The starting design is a 65-residue minibinder that rests its second and third helices against a Rieske domain-containing protein from Alphaproteobacteria, possibly one domain of a larger chain.

The target: MGNNLQIRTVNYKMMDNIICISTTGETSYSTKNLSPGNCQVFKYSDNSKSFEIFLVKPLIKLEENNGDNLFAYKNICPHQKIPLDWKPGNFFNYNKNAIQCSTHGALFRINDGFCFKGPCSGKSLEKVKFKIINDKIIFFFVN

The starting binder: MDIEKFKKEGVKYFKKHHKKYKVSEKNLKNFLKYSVQLAKQLELIGAPDVSSAEIFRDMLELMGE

A model of the two together, with the target as the first chain:
Amino acid sequence: MGNNLQIRTVNYKMMDNIICISTTGETSYSTKNLSPGNCQVFKYSDNSKSFEIFLVKPLIKLEENNGDNLFAYKNICPHQKIPLDWKPGNFFNYNKNAIQCSTHGALFRINDGFCFKGPCSGKSLEKVKFKIINDKIIFFFVN
Amino acid sequence: MDIEKFKKEGVKYFKKHHKKYKVSEKNLKNFLKYSVQLAKQLELIGAPDVSSAEIFRDMLELMGE
Repeated sequence: MGNNLQIRTVNYKMMDNIICISTTGETSYSTKNLSPGNCQVFKYSDNSKSFEIFLVKPLIKLEENNGDNLFAYKNICPHQKIPLDWKPGNFFNYNKNAIQCSTHGALFRINDGFCFKGPCSGKSLEKVKFKIINDKIIFFFVN
Repeated sequence: MDIEKFKKEGVKYFKKHHKKYKVSEKNLKNFLKYSVQLAKQLELIGAPDVSSAEIFRDMLELMGE
């Protein structure tokens, strides 16, 4: 079931560059509970735009300067601008060493989103900047 | 919160640290705007004890590169 969390946006006047997304309803939910090899999906929606972000935690630490060992991308495959996860919430290939688009099997490096195999080779996932602050996740978007 | 005091602290922090995070001086106005927004949103989502310095550091890290 449910690694797909609906993220409630706080009703602020829309700013072009910051969208703060808190976990819905449950103050105890934490990205600390995301185990290695698993993913979370966050859906943002307001009156003007809607998109999904996925967060992945690889099986092993990929970067020394990423203490959380977490990587976030927009859920848009560069091949045809469609979601990667035909099976909702499933972004890893079988061995969990790459991100995989379910539709055409494109493979992306987990740490930077670069497509190294498949129809969008040479293109990349759109990386999303974020911070974890007191077990809340804050996404920063450039519009 | 006291927005004018917060912004004055933000200016001092930005001037001291912005080069470390590769954020150009022209971004001071946006840095202050986004820092205020982040502070308000952290308060609303139950993280009111995040210090001003932490907010400014986090904002430079988010705006950097």

Along helix 2, Tyr34 and Gln41 hydrogen-bond to the target's Asn17 and Cys20 backbone, respectively, while Leu38 and Leu42 lie against its strand residues Ile138 and Ile133. From helix 3, Asp58 and Glu61 form salt bridges with the target's Lys131. Every structure and binding outcome here is computed, not measured. Each mutant alters the baseline, the best binder so far.

We begin with Ala47→Gly/Met63→Trp. Ala47, in the loop between these helices, grazes the target's Asn134, and Met63, in helix 3, grazes its Lys129 and Phe140. Swap these in and the binder ends up weaker in the prediction. No reliable pose emerges. Glycine may loosen the loop or tryptophan may crowd the interface, but we cannot separate the two.

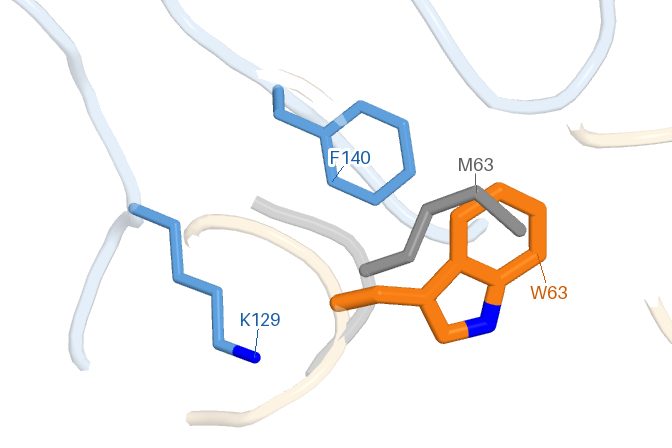
Met63→Trp overlaid on the baseline pose by the target's Lys129 and Phe140, with the old side chain gray, the new one orange and target residues blue. Throughout, dashed lines are the polar contacts of just the one model drawn; a bond that most other predictions lack is treated as absent in the text.

In Lys29→Asp/Ala47→Leu/Leu62→Val, Lys29 of helix 2 has no lasting contact, Ala47 only brushes the target's Asn134, and Leu62 of helix 3 lies against its Lys129, Phe130, Lys131 and Phe140. Predicted binding moves upward, and this becomes the baseline. Leu47 reaches the target's Ile133, Asn134 and Lys136, Val62 meets its Leu5, Lys131 and Phe140, and Asp29 stays clear. The binder shifts, losing Tyr34's packing and the backbone hydrogen bond from position 62. Leucine plausibly fills space that alanine left empty, though no mutant tests it alone.

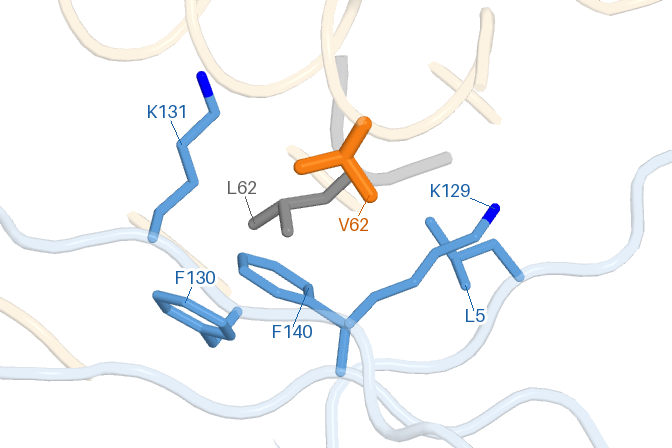
Leu62→Val among the target's Leu5, Lys129, Phe130, Lys131 and Phe140.

Leu42→Tyr/Leu44→Asn alters helix 2, where Leu42 rests on the target's Ile133 and Leu44 currently has no consistent partner. Against the baseline, the computed outcome is a loss. The binder cannot be placed with confidence. Tyrosine may be too bulky beside that isoleucine, and asparagine is a poorer helix former than leucine.

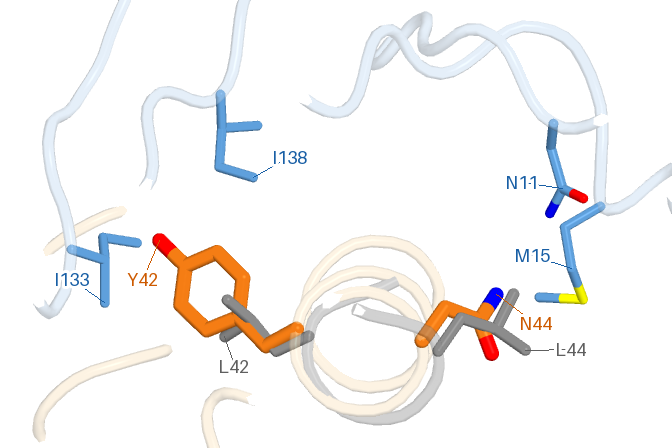
Leu42→Tyr/Leu44→Asn overlaid on the baseline pose, with the target's Asn11, Met15, Ile133 and Ile138.

Next comes Lys40→Phe/Leu42→Phe/Val62→Glu. Lys40 of helix 2 makes no regular contact, Leu42 touches the target's Ile133, and Val62 sits against its Leu5, Lys131 and Phe140. This mutant's affinity is estimated to be far below the baseline's, and no trustworthy pose is found. A ring at 42 may again fit badly, and glutamate at 62 would bring a charge into largely greasy surroundings.

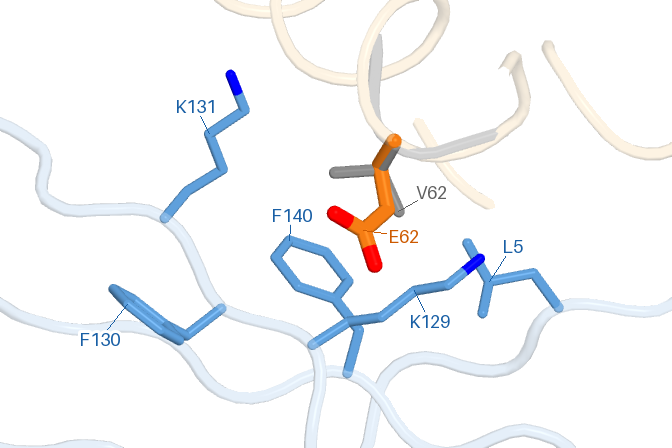
Val62→Glu overlaid on the baseline pose, near the target's Leu5, Lys131 and Phe140.

Asn27→Asp/Leu42→Met/Ile45→Ala changes a loop residue with no settled contact, the leucine on the target's Ile133, and a helix 2 isoleucine that lies against its Cys20 and Lys136. Swapping these in is expected to leave a much weaker binder. The docking is uncertain here too. Alanine removes most of a hydrophobic side chain and methionine trades leucine's branched shape for a floppier one, so either could undermine the packing.

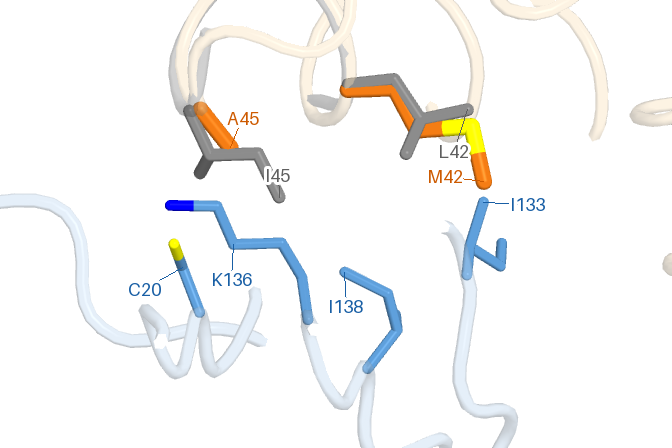
Ile45→Ala and Leu42→Met overlaid on the baseline pose, with the target's Cys20, Ile133, Lys136 and Ile138.

Ile45→Val/Glu61→Trp shortens that same isoleucine and replaces the helix 3 glutamate paired with the target's Lys131. The binder bearing them is predicted to underperform the baseline. Val45 only skims the target's Lys136, while Trp61 settles on its Lys129, Phe130 and Phe140, with a backbone hydrogen bond to Lys129. As the pose moves, Leu42 leaves the target's Ile133 and the binder's Arg57 approaches the like-charged Lys131. The new aromatic packing apparently fails to repay the lost salt bridge and hydrophobic contacts.

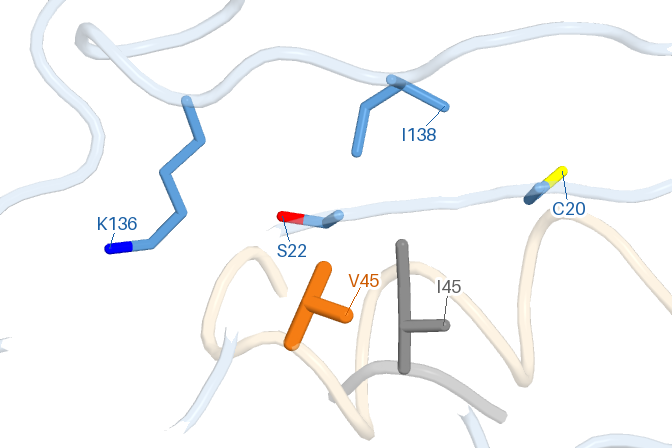
Ile45→Val beside the target's Cys20, Ser22, Lys136 and Ile138.

Val62→Trp is a single change at the valine touching the target's Leu5, Lys131 and Phe140. Put it in and the modelled binder ends up weaker, without a dependable pose. Since tryptophan is also hydrophobic, size is the likely problem: the indole may not fit between helix and target.

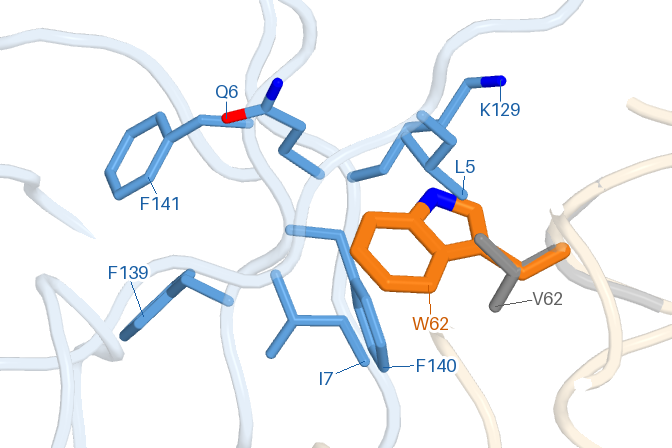
Val62→Trp overlaid on the baseline pose, with target residues including Leu5, Ile7, Lys129 and Phe140.

Asn30→Leu replaces a helix 2 residue in glancing contact with the target's Asn4. Predicted binding moves in neither direction to speak of, and we keep the baseline. The pose adjusts, but Leu30 finds no lasting partner. A hydrophobic side chain presumably offers little with nothing to bury against.

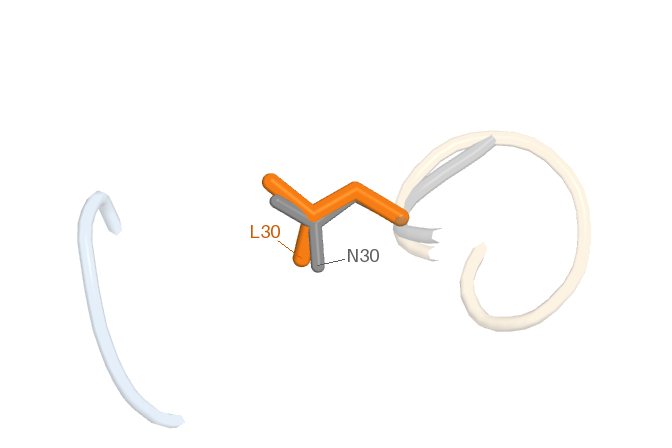
Asn30→Leu with the old binder laid onto the new pose and no target residue near enough to draw.

Glu61→Ala removes the side chain that both lies along the target's Lys131 and forms a salt bridge with it. Relative to the baseline, the computed result is a large loss, and the pose becomes unreliable. Alanine suits a helix well, so the missing charge pair and packing are the likely cause. That also fits the earlier Trp61 mutant.

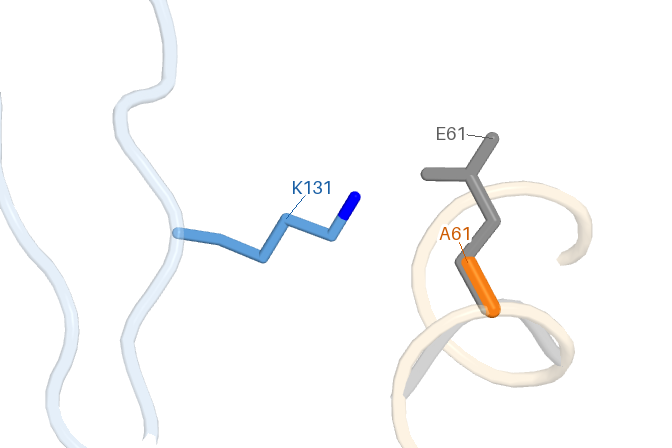
Glu61→Ala overlaid on the baseline pose, opposite the target's Lys131.

Leu42→Val, on its own, trims the residue resting on the target's Ile133. Affinity is estimated to be lower than the baseline's. Val42 hardly reaches the target's Ile133 and Ile138, although the binder resettles with Tyr34 on its Ile18 and Leu38 on its Ile138. Taken with the tyrosine, phenylalanine and methionine mutants, this suggests the site needs leucine's particular length and shape.

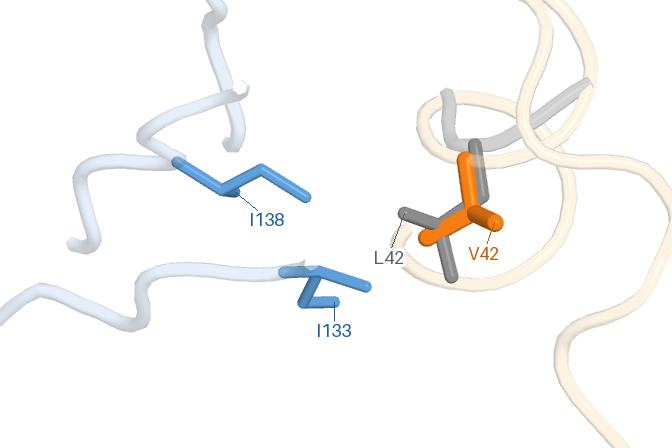
Leu42→Val by the target's Ile133 and Ile138, with the old binder laid onto the new pose.

Val50→Pro alters a loop residue that also leans on the target's Ile133. The swap is expected to leave a weaker binder. The pose shifts and Pro50 holds no consistent contact. Proline's restricted backbone may reshape the loop and give up valine's cover of that isoleucine.

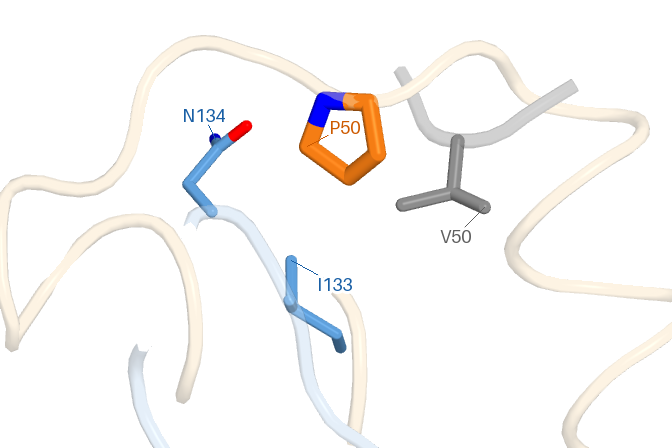
Val50→Pro near the target's Ile133 and Asn134.

Asp58→Val/Val62→Ile changes helix 3, where Asp58 now lies against the target's Lys131 without its original salt bridge, and Val62 touches its Leu5, Lys131 and Phe140. The binder bearing this pair is predicted to outperform the baseline, and takes its place. In the adjusted pose Val58 rests on the target's Lys131, while Ile62 contacts its Lys129, Lys131 and Phe140 and restores the backbone hydrogen bond to Lys129. Lysine has a long hydrocarbon stem, which both changes may cover better while Glu61 handles the charge.

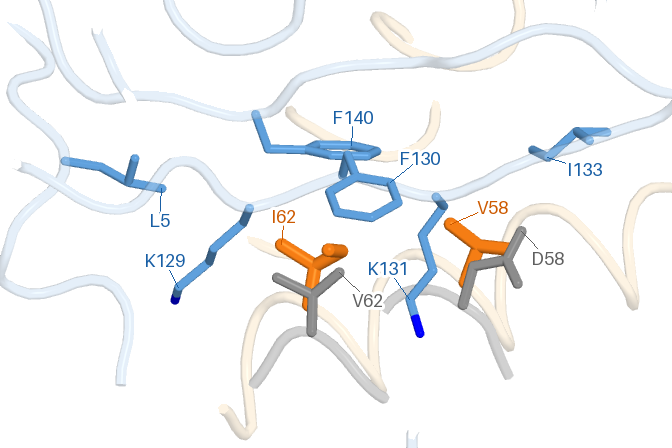
Val62→Ile and Asp58→Val, with target residues including Lys129, Lys131, Ile133 and Phe140.

Gln41→Val replaces a helix 2 glutamine that by now only grazes the target's Ile18 and Cys20. Swap it in and the binder ends up far stronger in the prediction, giving us a new baseline. Val41 nestles among the target's Met14, Ile18 and Ile138. The binder shifts so that Tyr34 meets the target's Val142, Leu38 its Ile138 and Ile45 its Ser28, though Leu42 lets go of Ile138. The credit belongs to this one change, probably because a compact nonpolar side chain suits the greasy patch and lets the helix seat better.

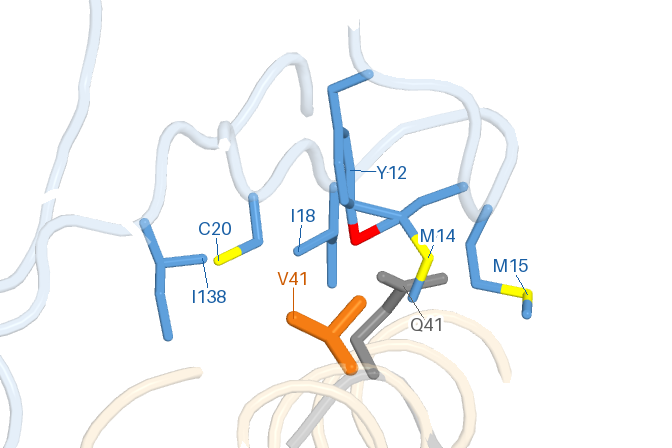
Gln41→Val with the target's Tyr12, Met14, Met15, Ile18, Cys20 and Ile138.

In Leu44→Gln/Ile62→Val, Leu44 starts out against the target's Met14, and Ile62 against its Lys129, Lys131 and Phe140. Predicted binding heads downward. Gln44 has no stable partner, and Val62 keeps the backbone hydrogen bond to the target's Lys129 but no longer packs against it. The shifted binder gains contacts on the target's Ile133 and Ile138, yet Tyr34 loses its Asn17 and Val142, and Met59 its Phe140. Both changes reduce hydrophobic surface, and either could be responsible.

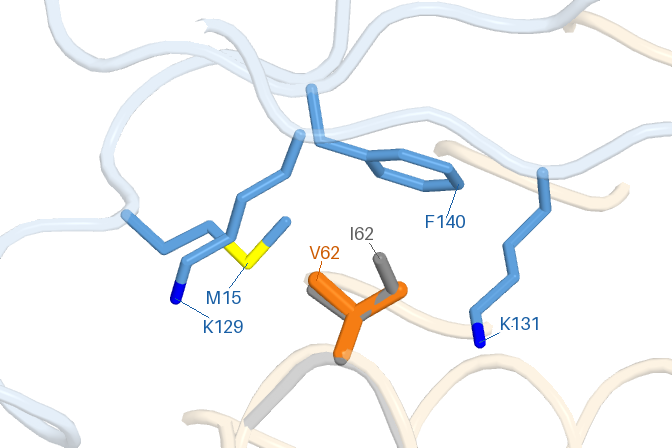
Ile62→Val near the target's Lys129, Lys131 and Phe140, with the old binder laid onto the new pose.

Asn30→Lys/Lys40→Glu/Leu44→Gln stays within helix 2. Asn30 is free of the target, while Lys40 lies on its Met15 and Leu44 on its Met14. Measured against the baseline's prediction, the outcome is a loss. Lys30 and Glu40 make no lasting contact, Gln44 just brushes the target's Tyr12, and Tyr34 again slips off its partners. Uncovering the methionines is a plausible cause. Gln44 is common to this mutant and the previous one, which casts suspicion on it without isolating it.

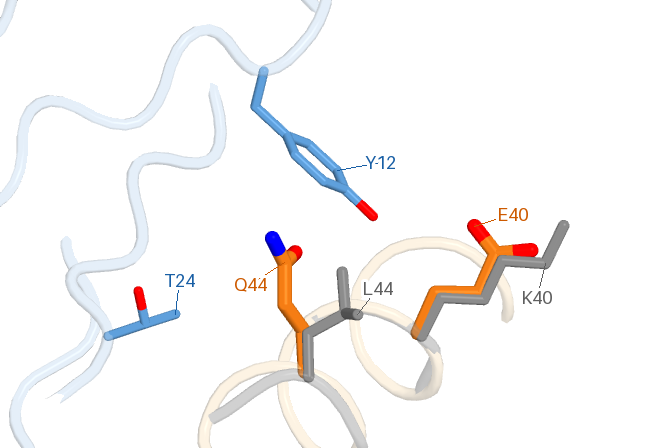
Leu44→Gln and Lys40→Glu with the target's Tyr12 and Thr24, the old binder laid onto the new pose.

Lys33→Leu/Tyr34→Val/Ile62→Gln involves both helices. Lys33 skims the target's Asn17, Tyr34 lies on its Asn17 and Val142, and Ile62 on its Lys129, Lys131 and Phe140. Affinity is estimated to fall far below the baseline's. Leu33 finds the target's Tyr12 and Val34 its Ile18. Gln62 keeps the backbone hydrogen bond but packs only against the target's Phe140, while Leu42 slides from its Ile133 to Ile138 and Arg57 nears its Lys131. Losing the aromatic ring and making position 62 polar may together unseat the binder.

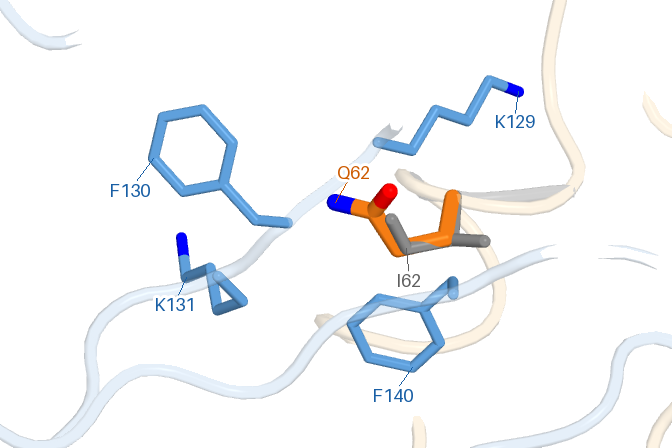
Ile62→Gln by the target's Lys129, Phe130, Lys131 and Phe140, with the old binder laid onto the new pose.

The best design therefore carries Lys29→Asp/Gln41→Val/Ala47→Leu/Asp58→Val/Leu62→Ile. It is predicted to bind far better than the start, with a confidently modelled interface.

Its sequence: MDIEKFKKEGVKYFKKHHKKYKVSEKNLDNFLKYSVQLAKVLELIGLPDVSSAEIFRVMLEIMGE

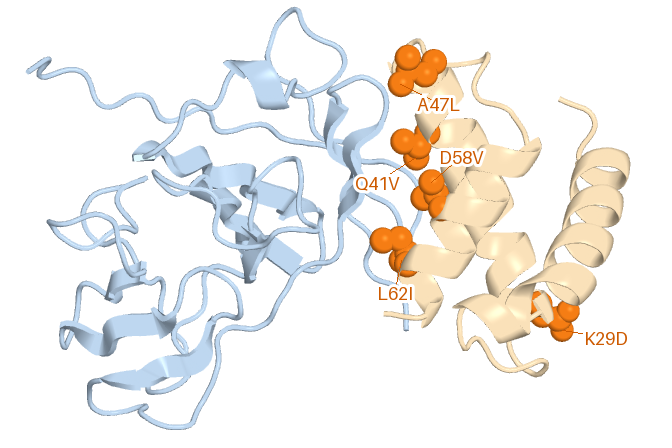
The final complex, with the target pale blue, the binder pale orange and side chains that differ from the start as orange spheres.

For this target, the predictions favor closely fitted aliphatic side chains and a well-placed salt bridge. The clearest single changes support a compact hydrophobe at binder position 41, among the target's Met14, Ile18 and Ile138, along with Leu42 on its Ile133 and Glu61 paired with its Lys131. Val50 is also preferred to proline. Evidence from combined changes favors Leu47 and Ile45 around the target's Lys136, Leu44 and Lys40 over its methionines, and Tyr34 by its Asn17 and Val142. In helix 3 it favors Val58 on the target's Lys131 and a medium-sized hydrophobe, such as isoleucine, at 62 by its Phe140. The predictions argue against removing the glutamate, resizing Leu42 or putting tryptophan at 62, and more tentatively against shortening Ile45 or making 44 or 62 polar. Added hydrophobicity where the target is out of reach, as at 30, brings no predicted benefit.